The target is the bacterial RNA polymerase subunit sigma-24.

Target sequence: MRPSPDQDARYLEATVAHGRALQRLASATEANPERRRDLLQDMHVALWRSFASFDGRCSVRTWVYRVAHNVAASHVDREQRTRAPFVPLEDIEHLPSAQNLSAEVEESEALSRLNAIIRRLGPPDRQIITLYLEGLDAASIAEITGLSAGAVATRVSRLKTHLARLFQETANV

Starting binder sequence: SKHMSPKRRRKLEEVLRTIKKLKKQKGEYLDLIQSGKADEEIKRKFLITDDEIYVNTVLANVLSPPN

Predicted starting complex, target first:
Amino acid sequence: MRPSPDQDARYLEATVAHGRALQRLASATEANPERRRDLLQDMHVALWRSFASFDGRCSVRTWVYRVAHNVAASHVDREQRTRAPFVPLEDIEHLPSAQNLSAEVEESEALSRLNAIIRRLGPPDRQIITLYLEGLDAASIAEITGLSAGAVATRVSRLKTHLARLFQETANV
Amino acid sequence: SKHMSPKRRRKLEEVLRTIKKLKKQKGEYLDLIQSGKADEEIKRKFLITDDEIYVNTVLANVLSPPN
């Protein structure tokens, strides 16, 4: 398959704008560093190929996230036999990575433990939390996940509640 | 419920202002990169700014009342 000039240019522009977000998604999806690098490469290959068929019916940002999250979902599906069982959003504070998490924890450790928690979430919660933290609105998240905007808003509200609980200091200690 | 301490509210407001500032800076860096006017320092600042927005977004959610 031969790339076109528009395909390469769109890919390069997308990676300039969104490359860090792809790295963050790969970290939130795959814990093993070597498999994470492979996943990230798969995202980039898929993204480059996808711009051969991008027709502009959605924004480039929406397209990038849709492609990348489809790759991430397929990766998780292939790993199901060796992956820990999914946990509902409502139960994430019971995970080992959530234990003794607080605003006092060092930033890099807090992000590492948040990623570990996110990796325990199943669809659609994993996709919603990662997209929400990248700053996408409910309509954009709905387009990527296939949920209604109302269902996304409800899940985001629950996400915010549980995030607040994960990082809460003991009251007045 | 939605009640939060004055200290926590002030910190949340500070974080939200920081996000707004960083988003403006990110846009300026991206414009320079896309117009071919960015040196390696600007490209590096773009990546740092993008990560800082993410970290501050997480912090804003930690500080916000649940709902």
């Amino acid at each position: 398959m031969r790339p076109s000039p528009d395909q390469d240019a769109r890919y390069l522009e997308a990676t300039v704008a969104h490359g860090r977000a792809l790295q963050r998604l790969a970290s939130a999806t795959e814990a093993n560093p070597e498999r994470r690098r492979d996943l990230l490469q798969d995202m980039h290959v898929a993204l480059w190929r996808s711009f051969a068929s991008f027709d502009g019916r959605c924004s480039v940002r929406t397209w990038v996230y849709r492609v990348a999250h489809n790759v991430a979902a397929s990766h998780v599906d292939r790993e199901q036999r060796t992956r820990a069982p999914f946990v509902p959003l409502e139960d994430i504070e019971h995970l080992p990575s959530a234990q003794n998490l607080s605003a006092e924890v060092e930033e890099s450790e807090a992000l590492s433990r948040l990623n570990a928690i996110i990796r325990r979430l199943g669809p659609p919660d994993r996709q919603i939390i990662t997209l929400y933290l990248e700053g996408l609105d409910a309509a954009s998240i709905a387009e990527i996940t296939g949920l209604s905007a109302g269902a996304v808003a409800t899940r985001v509200s629950r996400l915010k509640t549980h995030l607040a609980r994960l990082f809460q200091e003991t009251a007045n200690v | 419920s939605k009640h939060m301490s004055p200290k926590r509210r002030r910190k949340l407001e500070e974080v939200l202002r920081t996000i707004k500032k960083l988003k403006k800076q990110k846009g300026e860096y991206l414009d320079l990169i896309q117009s071919g006017k960015a040196d390696e320092e600007i490209k590096r600042k773009f990546l740092i700014t993008d990560d800082e927005i993410y970290v501050n977004t997480v912090l804003a959610n930690v500080l916000s009342p649940p709902n």

All structures and binding effects described here are computed predictions, not experimental measurements.

## Mutant 1: Tyr54→Leu

Tyr54→Leu is predicted to be very harmful to binding. Tyr54, on the binder's second helix, lies against target Arg24, Leu133 and Glu134, whereas the leucine mutant cannot be placed reliably on the target. Leucine probably lacks the reach and broad aromatic face to span this mixed charged and nonpolar surface.

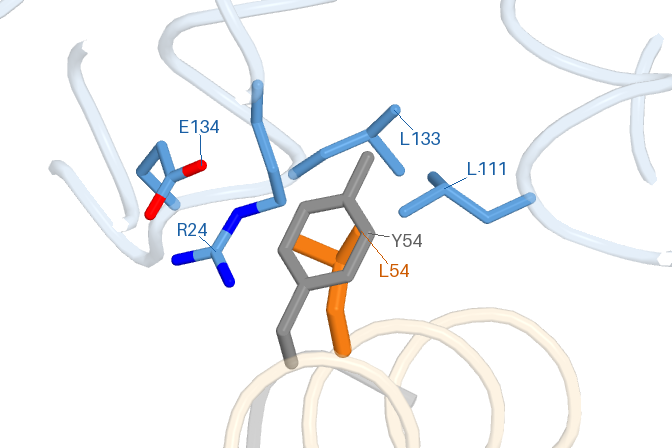
Tyr54→Leu, with the old side chain in gray, the new one in orange, and target Arg24, Leu111, Leu133 and Glu134 in blue. These views use one predicted model apiece and draw its polar contacts as dashes; the description keeps to bonds found in a majority of the models.

## Mutant 2: Leu47→Glu and Asn61→Val

With Leu47→Glu and Asn61→Val together, predicted affinity is severely compromised. On the binder's second helix, Leu47 rests against target Arg20, and Asn61 hydrogen-bonds to target Tyr132. The mutant has no dependable binding mode, and the damage cannot be assigned to either mutation alone.

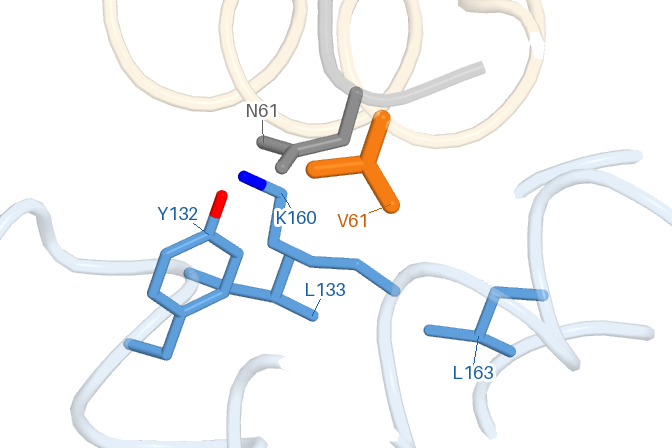
Asn61→Val beside target Tyr132, Leu133, Lys160 and Leu163.

## Mutant 3: Asp51→Glu and Asn67→His

Asp51→Glu with Asn67→His makes the binder bind worse in the model. Like aspartate, Glu51 forms salt bridges with target Arg20 and Arg24, and the binder's terminal residue 67 remains peripheral. Binder Val58, however, loses contact with target Leu133. The longer acid may displace the helix, but neither mutation is tested separately.

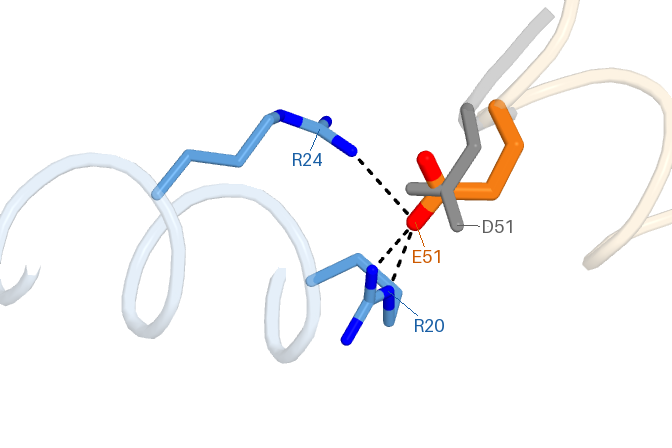
Asp51→Glu with target Arg20 and Arg24.

## Mutant 4: Val58→Thr

For Val58→Thr, predicted binding gets worse. Val58, on the binder's second helix, nestles against target Leu114 and Leu133, which threonine only grazes. Replacing a methyl group with a hydroxyl probably suits this hydrophobic patch poorly.

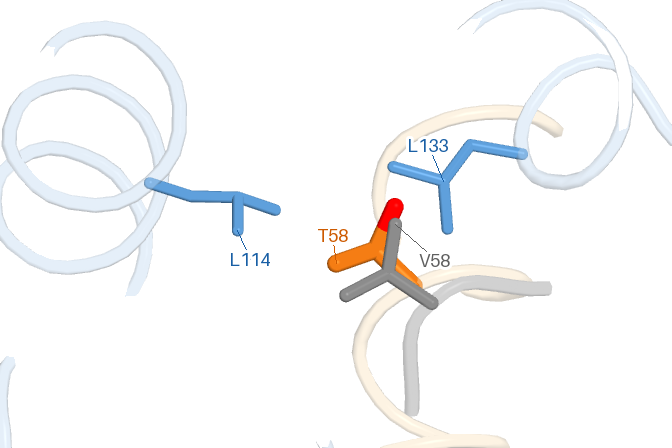
Val58→Thr with target Leu114 and Leu133.

## Mutant 5: Val62→Thr

Val62→Thr yields a binder expected to grip the target more firmly, and it becomes the current lead. Near the end of the binder's second helix, threonine retains valine's contact with target Phe167, while binder Phe46 gains one with target Ala17. These small differences do not clearly explain the improvement.

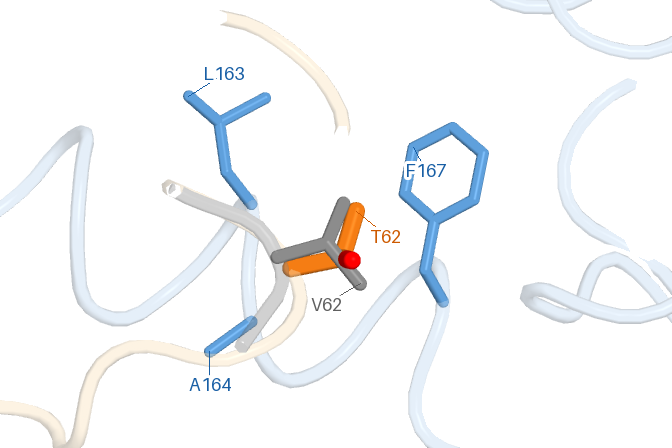
Val62→Thr with target Leu163, Ala164 and Phe167.

## Mutant 6: Tyr54→Val

With Tyr54→Val in place, the binder is predicted to bind far more loosely than the current lead. Valine still meets target Arg24 but gives up Leu133 and Glu134. The binder moves, and its Leu30 and Phe46 leave target Ala17. As with leucine, a smaller aliphatic side chain appears unable to replace the ring.

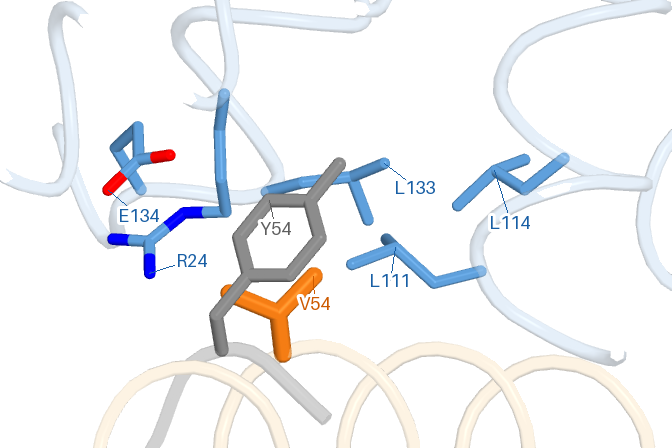
Tyr54→Val with target Arg24, Leu111, Leu114, Leu133 and Glu134.

## Mutant 7: Phe46→Leu

In the model, Phe46→Leu is strongly detrimental to binding. Phe46, on the binder's second helix, contacts target Ala17, whereas leucine contacts neighboring Val16. The ring may fill this space better, although that exchange alone hardly accounts for so large a loss.

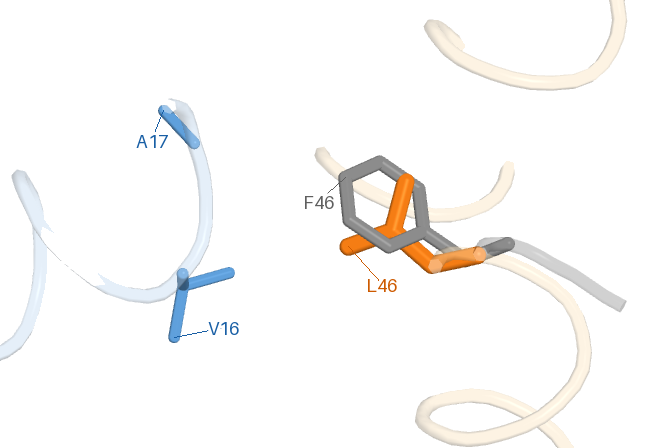
Phe46→Leu with target Val16 and Ala17.

## Mutant 8: Val58→Ser

Computed affinity for Val58→Ser is greatly reduced. In the current lead, Val58 sits among target Leu111, Leu114 and Leu133; serine only brushes Leu133 and Phe167. The binder repositions, and its Asp51 loses the salt bridge to target Arg24. Together with the threonine result, this suggests a need for nonpolar bulk.

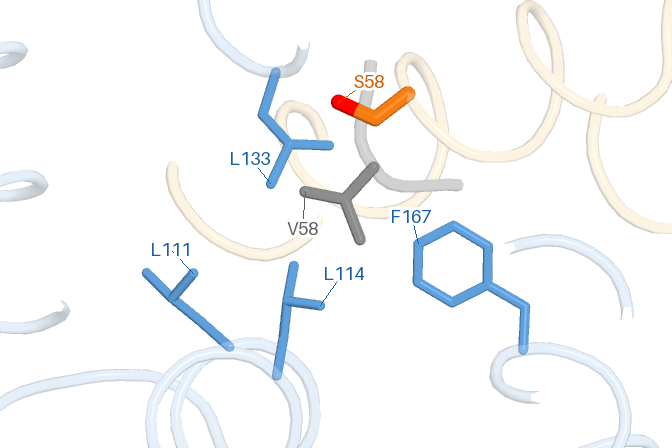
Val58→Ser with target Leu111, Leu114, Leu133 and Phe167.

## Mutant 9: Leu30→Phe and Val58→Phe

Leu30→Phe with Val58→Phe improves predicted binding, and both enter the current lead. On the binder's first helix, Phe30 adds target Val16 to the existing Ala17 contact. Phe58 keeps target Leu114 and Leu133, releases Leu111, and extends to Leu163 and Phe167.

The binder settles differently, bringing its Leu47 against target Leu101, Ser102 and Val105, while its Phe46 leaves target Ala17. Both rings plausibly bury more hydrophobic surface, but this mutant cannot separate their contributions.

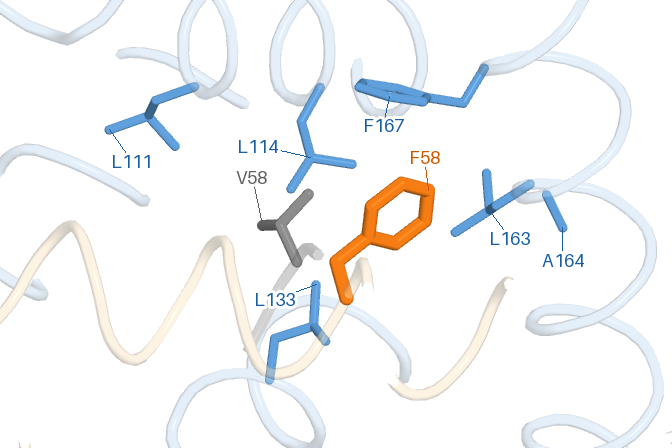
Val58→Phe with target Leu111, Leu114, Leu133, Leu163, Ala164 and Phe167.

## Mutant 10: Thr62→Val

When Thr62→Val is introduced, predicted binding gets much worse. Binder Thr62 now rests on target Ala164, and valine additionally reaches Lys160 and Leu163. Yet the binder is displaced, separating its Phe30 from target Ala17 and its Leu47 from target Arg20 and Leu101. The local gains apparently fail to offset these distant losses.

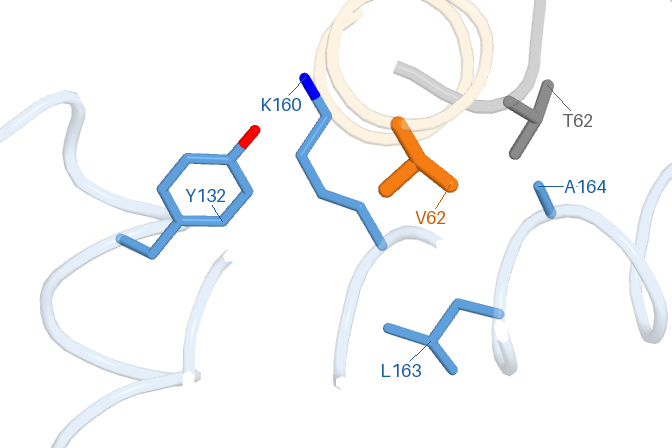
Thr62→Val with target Tyr132, Lys160, Leu163 and Ala164.

## Mutant 11: Arg44→Tyr

Arg44→Tyr yields a binder predicted to hold the target far less firmly than the current lead. Arg44, early in the binder's second helix, contacts target Leu101. Tyrosine instead lies against target Val105 and Glu106 and hydrogen-bonds to the Val105 backbone. The accompanying rearrangement may be the cost, as binder Phe30 loses target Ala17 and binder Leu47 loses target Leu101 and Ser102.

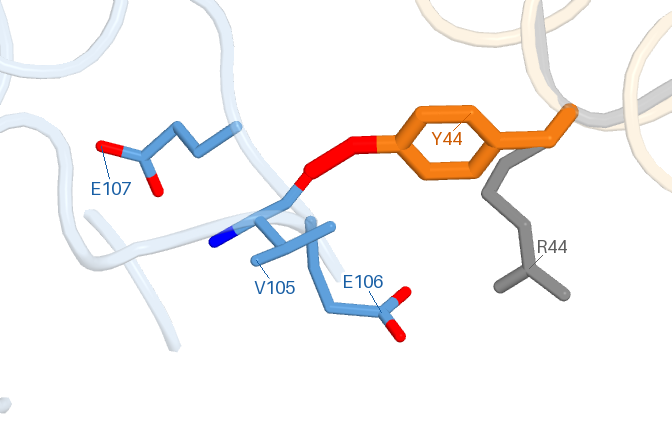
Arg44→Tyr near target Val105, Glu106 and Glu107, with the old binder superimposed on the new pose.

## Mutant 12: Asn61→Phe

Once Asn61→Phe is made, the binder is expected to bind more tightly, and this mutant becomes the current lead. Asparagine contacts target Tyr132 and Lys160, hydrogen-bonding to the former. Phenylalanine forfeits that bond but keeps both neighbors and adds Ile129, Val156 and Leu159. The backbone of binder Pro65 also gains a hydrogen bond to target Lys160. Filling this largely hydrophobic pocket probably outweighs the lost polar interaction.

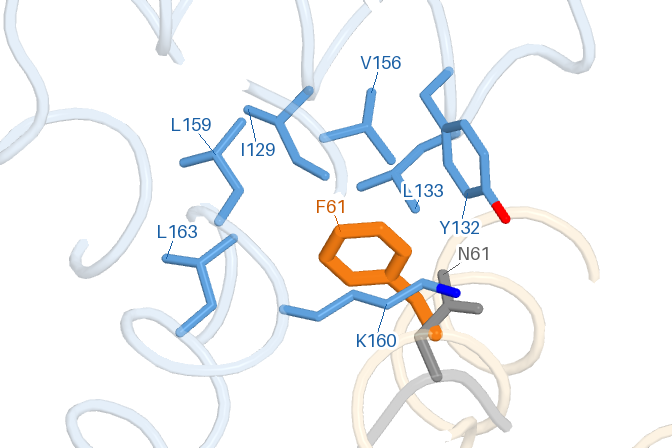
Asn61→Phe with target Ile129, Tyr132, Leu133, Val156, Leu159, Lys160 and Leu163.

## Mutant 13: Gln34→Met

For predicted binding, Gln34→Met is essentially inconsequential, and it is not retained. Gln34, on the binder's first helix, skims target Val16, and methionine makes fuller contact. This spot may be too peripheral for added hydrophobic contact to matter.

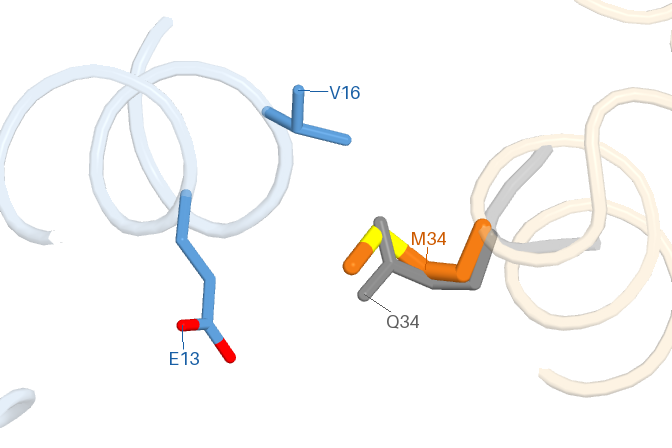
Gln34→Met with target Glu13 and Val16.

## Mutant 14: Asp50→Ser and Thr62→Ile

With Asp50→Ser and Thr62→Ile, computed affinity is about unaltered, and neither is kept. On the binder's second helix, Ser50 replaces the salt bridge to target Arg24 with a hydrogen bond. Ile62 adds target Leu163 and Phe167 to the Ala164 contact. The mutations may each be neutral or may offset one another, so the earlier valine results do not establish that position 62 needs a hydroxyl.

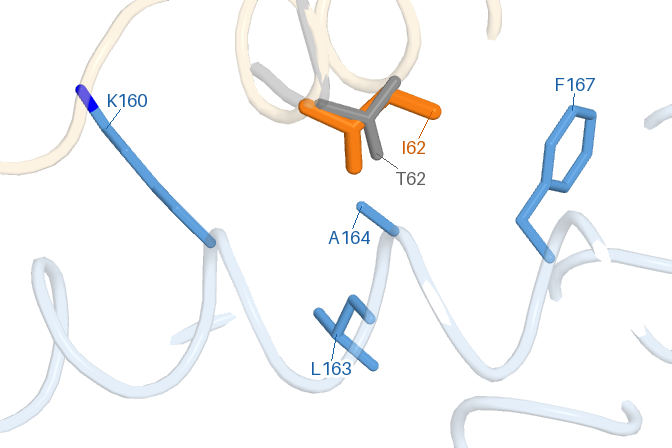
Thr62→Ile with target Lys160, Leu163, Ala164 and Phe167.

## Mutant 15: Asp50→Asn

Asp50→Asn makes little difference to modelled binding, and the current lead stands. Binder Asn50 exchanges the salt bridge for hydrogen bonds to target Arg24, including one involving backbone atoms, and also lies against target Arg20. The charge seems dispensable here, perhaps because binder Asp51 already pairs with both arginines.

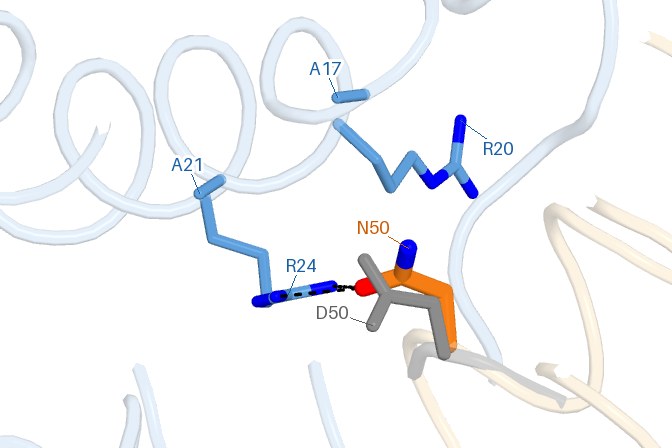
Asp50→Asn with target Ala17, Arg20, Ala21 and Arg24.

## Mutant 16: Phe58→Val

In the case of Phe58→Val, predicted binding weakens, so phenylalanine stays. Valine contacts target Leu111, Leu114 and Leu133 but falls short of Leu163 and Phe167. This reversal isolates position 58 and supports a benefit from the larger ring, while the separate contribution of binder Phe30 remains unknown.

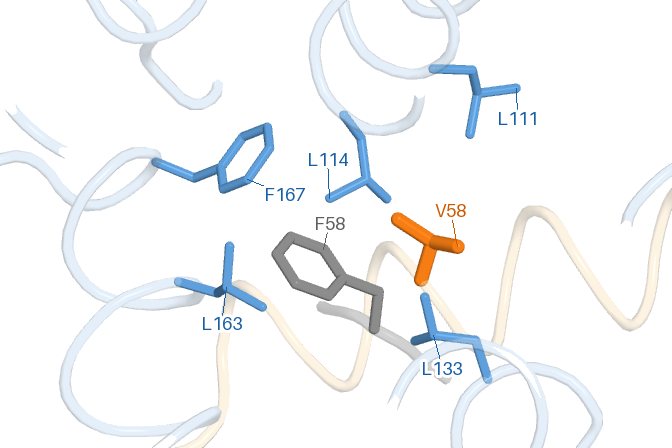
Phe58→Val with target Leu111, Leu114, Leu133, Leu163 and Phe167.

## Mutant 17: Pro66→Asp

Pro66→Asp yields a binder expected to hold the target about as firmly as the current lead, and it is not carried forward. In the binder's terminal loop, either residue makes only glancing contact with target Ser157, Lys160 and Thr161. The new negative charge forms no salt bridge with the lysine, consistent with the lack of effect.

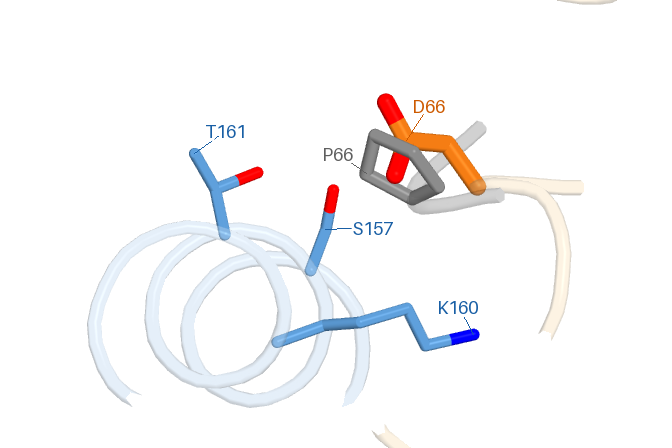
Pro66→Asp with target Ser157, Lys160 and Thr161.

## Final design and target preferences

The best design overall is mutant 12, which carries Leu30→Phe, Val58→Phe, Asn61→Phe and Val62→Thr. It is predicted to bind far better than the starting binder, with a confidently modelled interface.

Final binder sequence: SKHMSPKRRRKLEEVLRTIKKLKKQKGEYFDLIQSGKADEEIKRKFLITDDEIYVNTFLAFTLSPPN

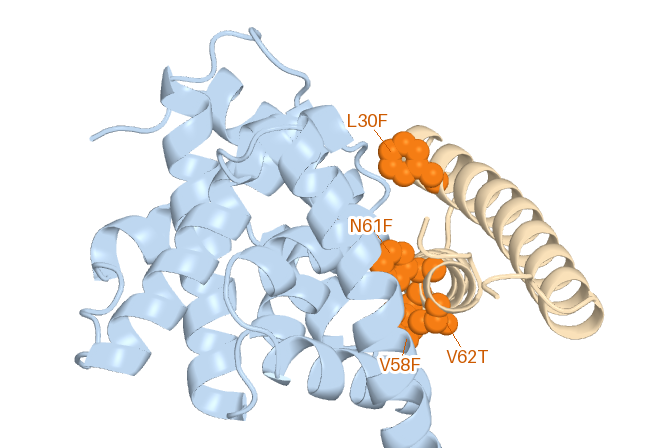
The final complex, with the target in pale blue, the binder in pale orange, and side chains that differ from the start as orange spheres.

The predictions favor aromatic side chains along one face of the binder's second helix. Tyr54 spans target Arg24, Leu111, Leu114, Leu133 and Glu134. Phe58 bridges target Leu114 and Leu133 to Leu163 and Phe167, and Phe61 fills the pocket lined by target Ile129, Tyr132, Val156, Leu159 and Lys160.

Beside this core, binder Asp51 supplies an acid for target Arg20 and Arg24, while binder position 50 tolerates neutral asparagine. Binder Phe30 covers target Val16 and Ala17, and binder Leu47 meets target Arg20 and Val105, although none of positions 30, 47 and 51 is varied alone. At binder position 62, threonine is favored over valine for reasons that remain unclear.

The models disfavor smaller aliphatic residues at binder position 54, small or polar residues at 58, leucine at 46 and tyrosine at 44. The mutations tried at 34 and 66 offer no predicted gain, and new local contacts appear to be a poor trade when they pull the binder away from its contacts elsewhere.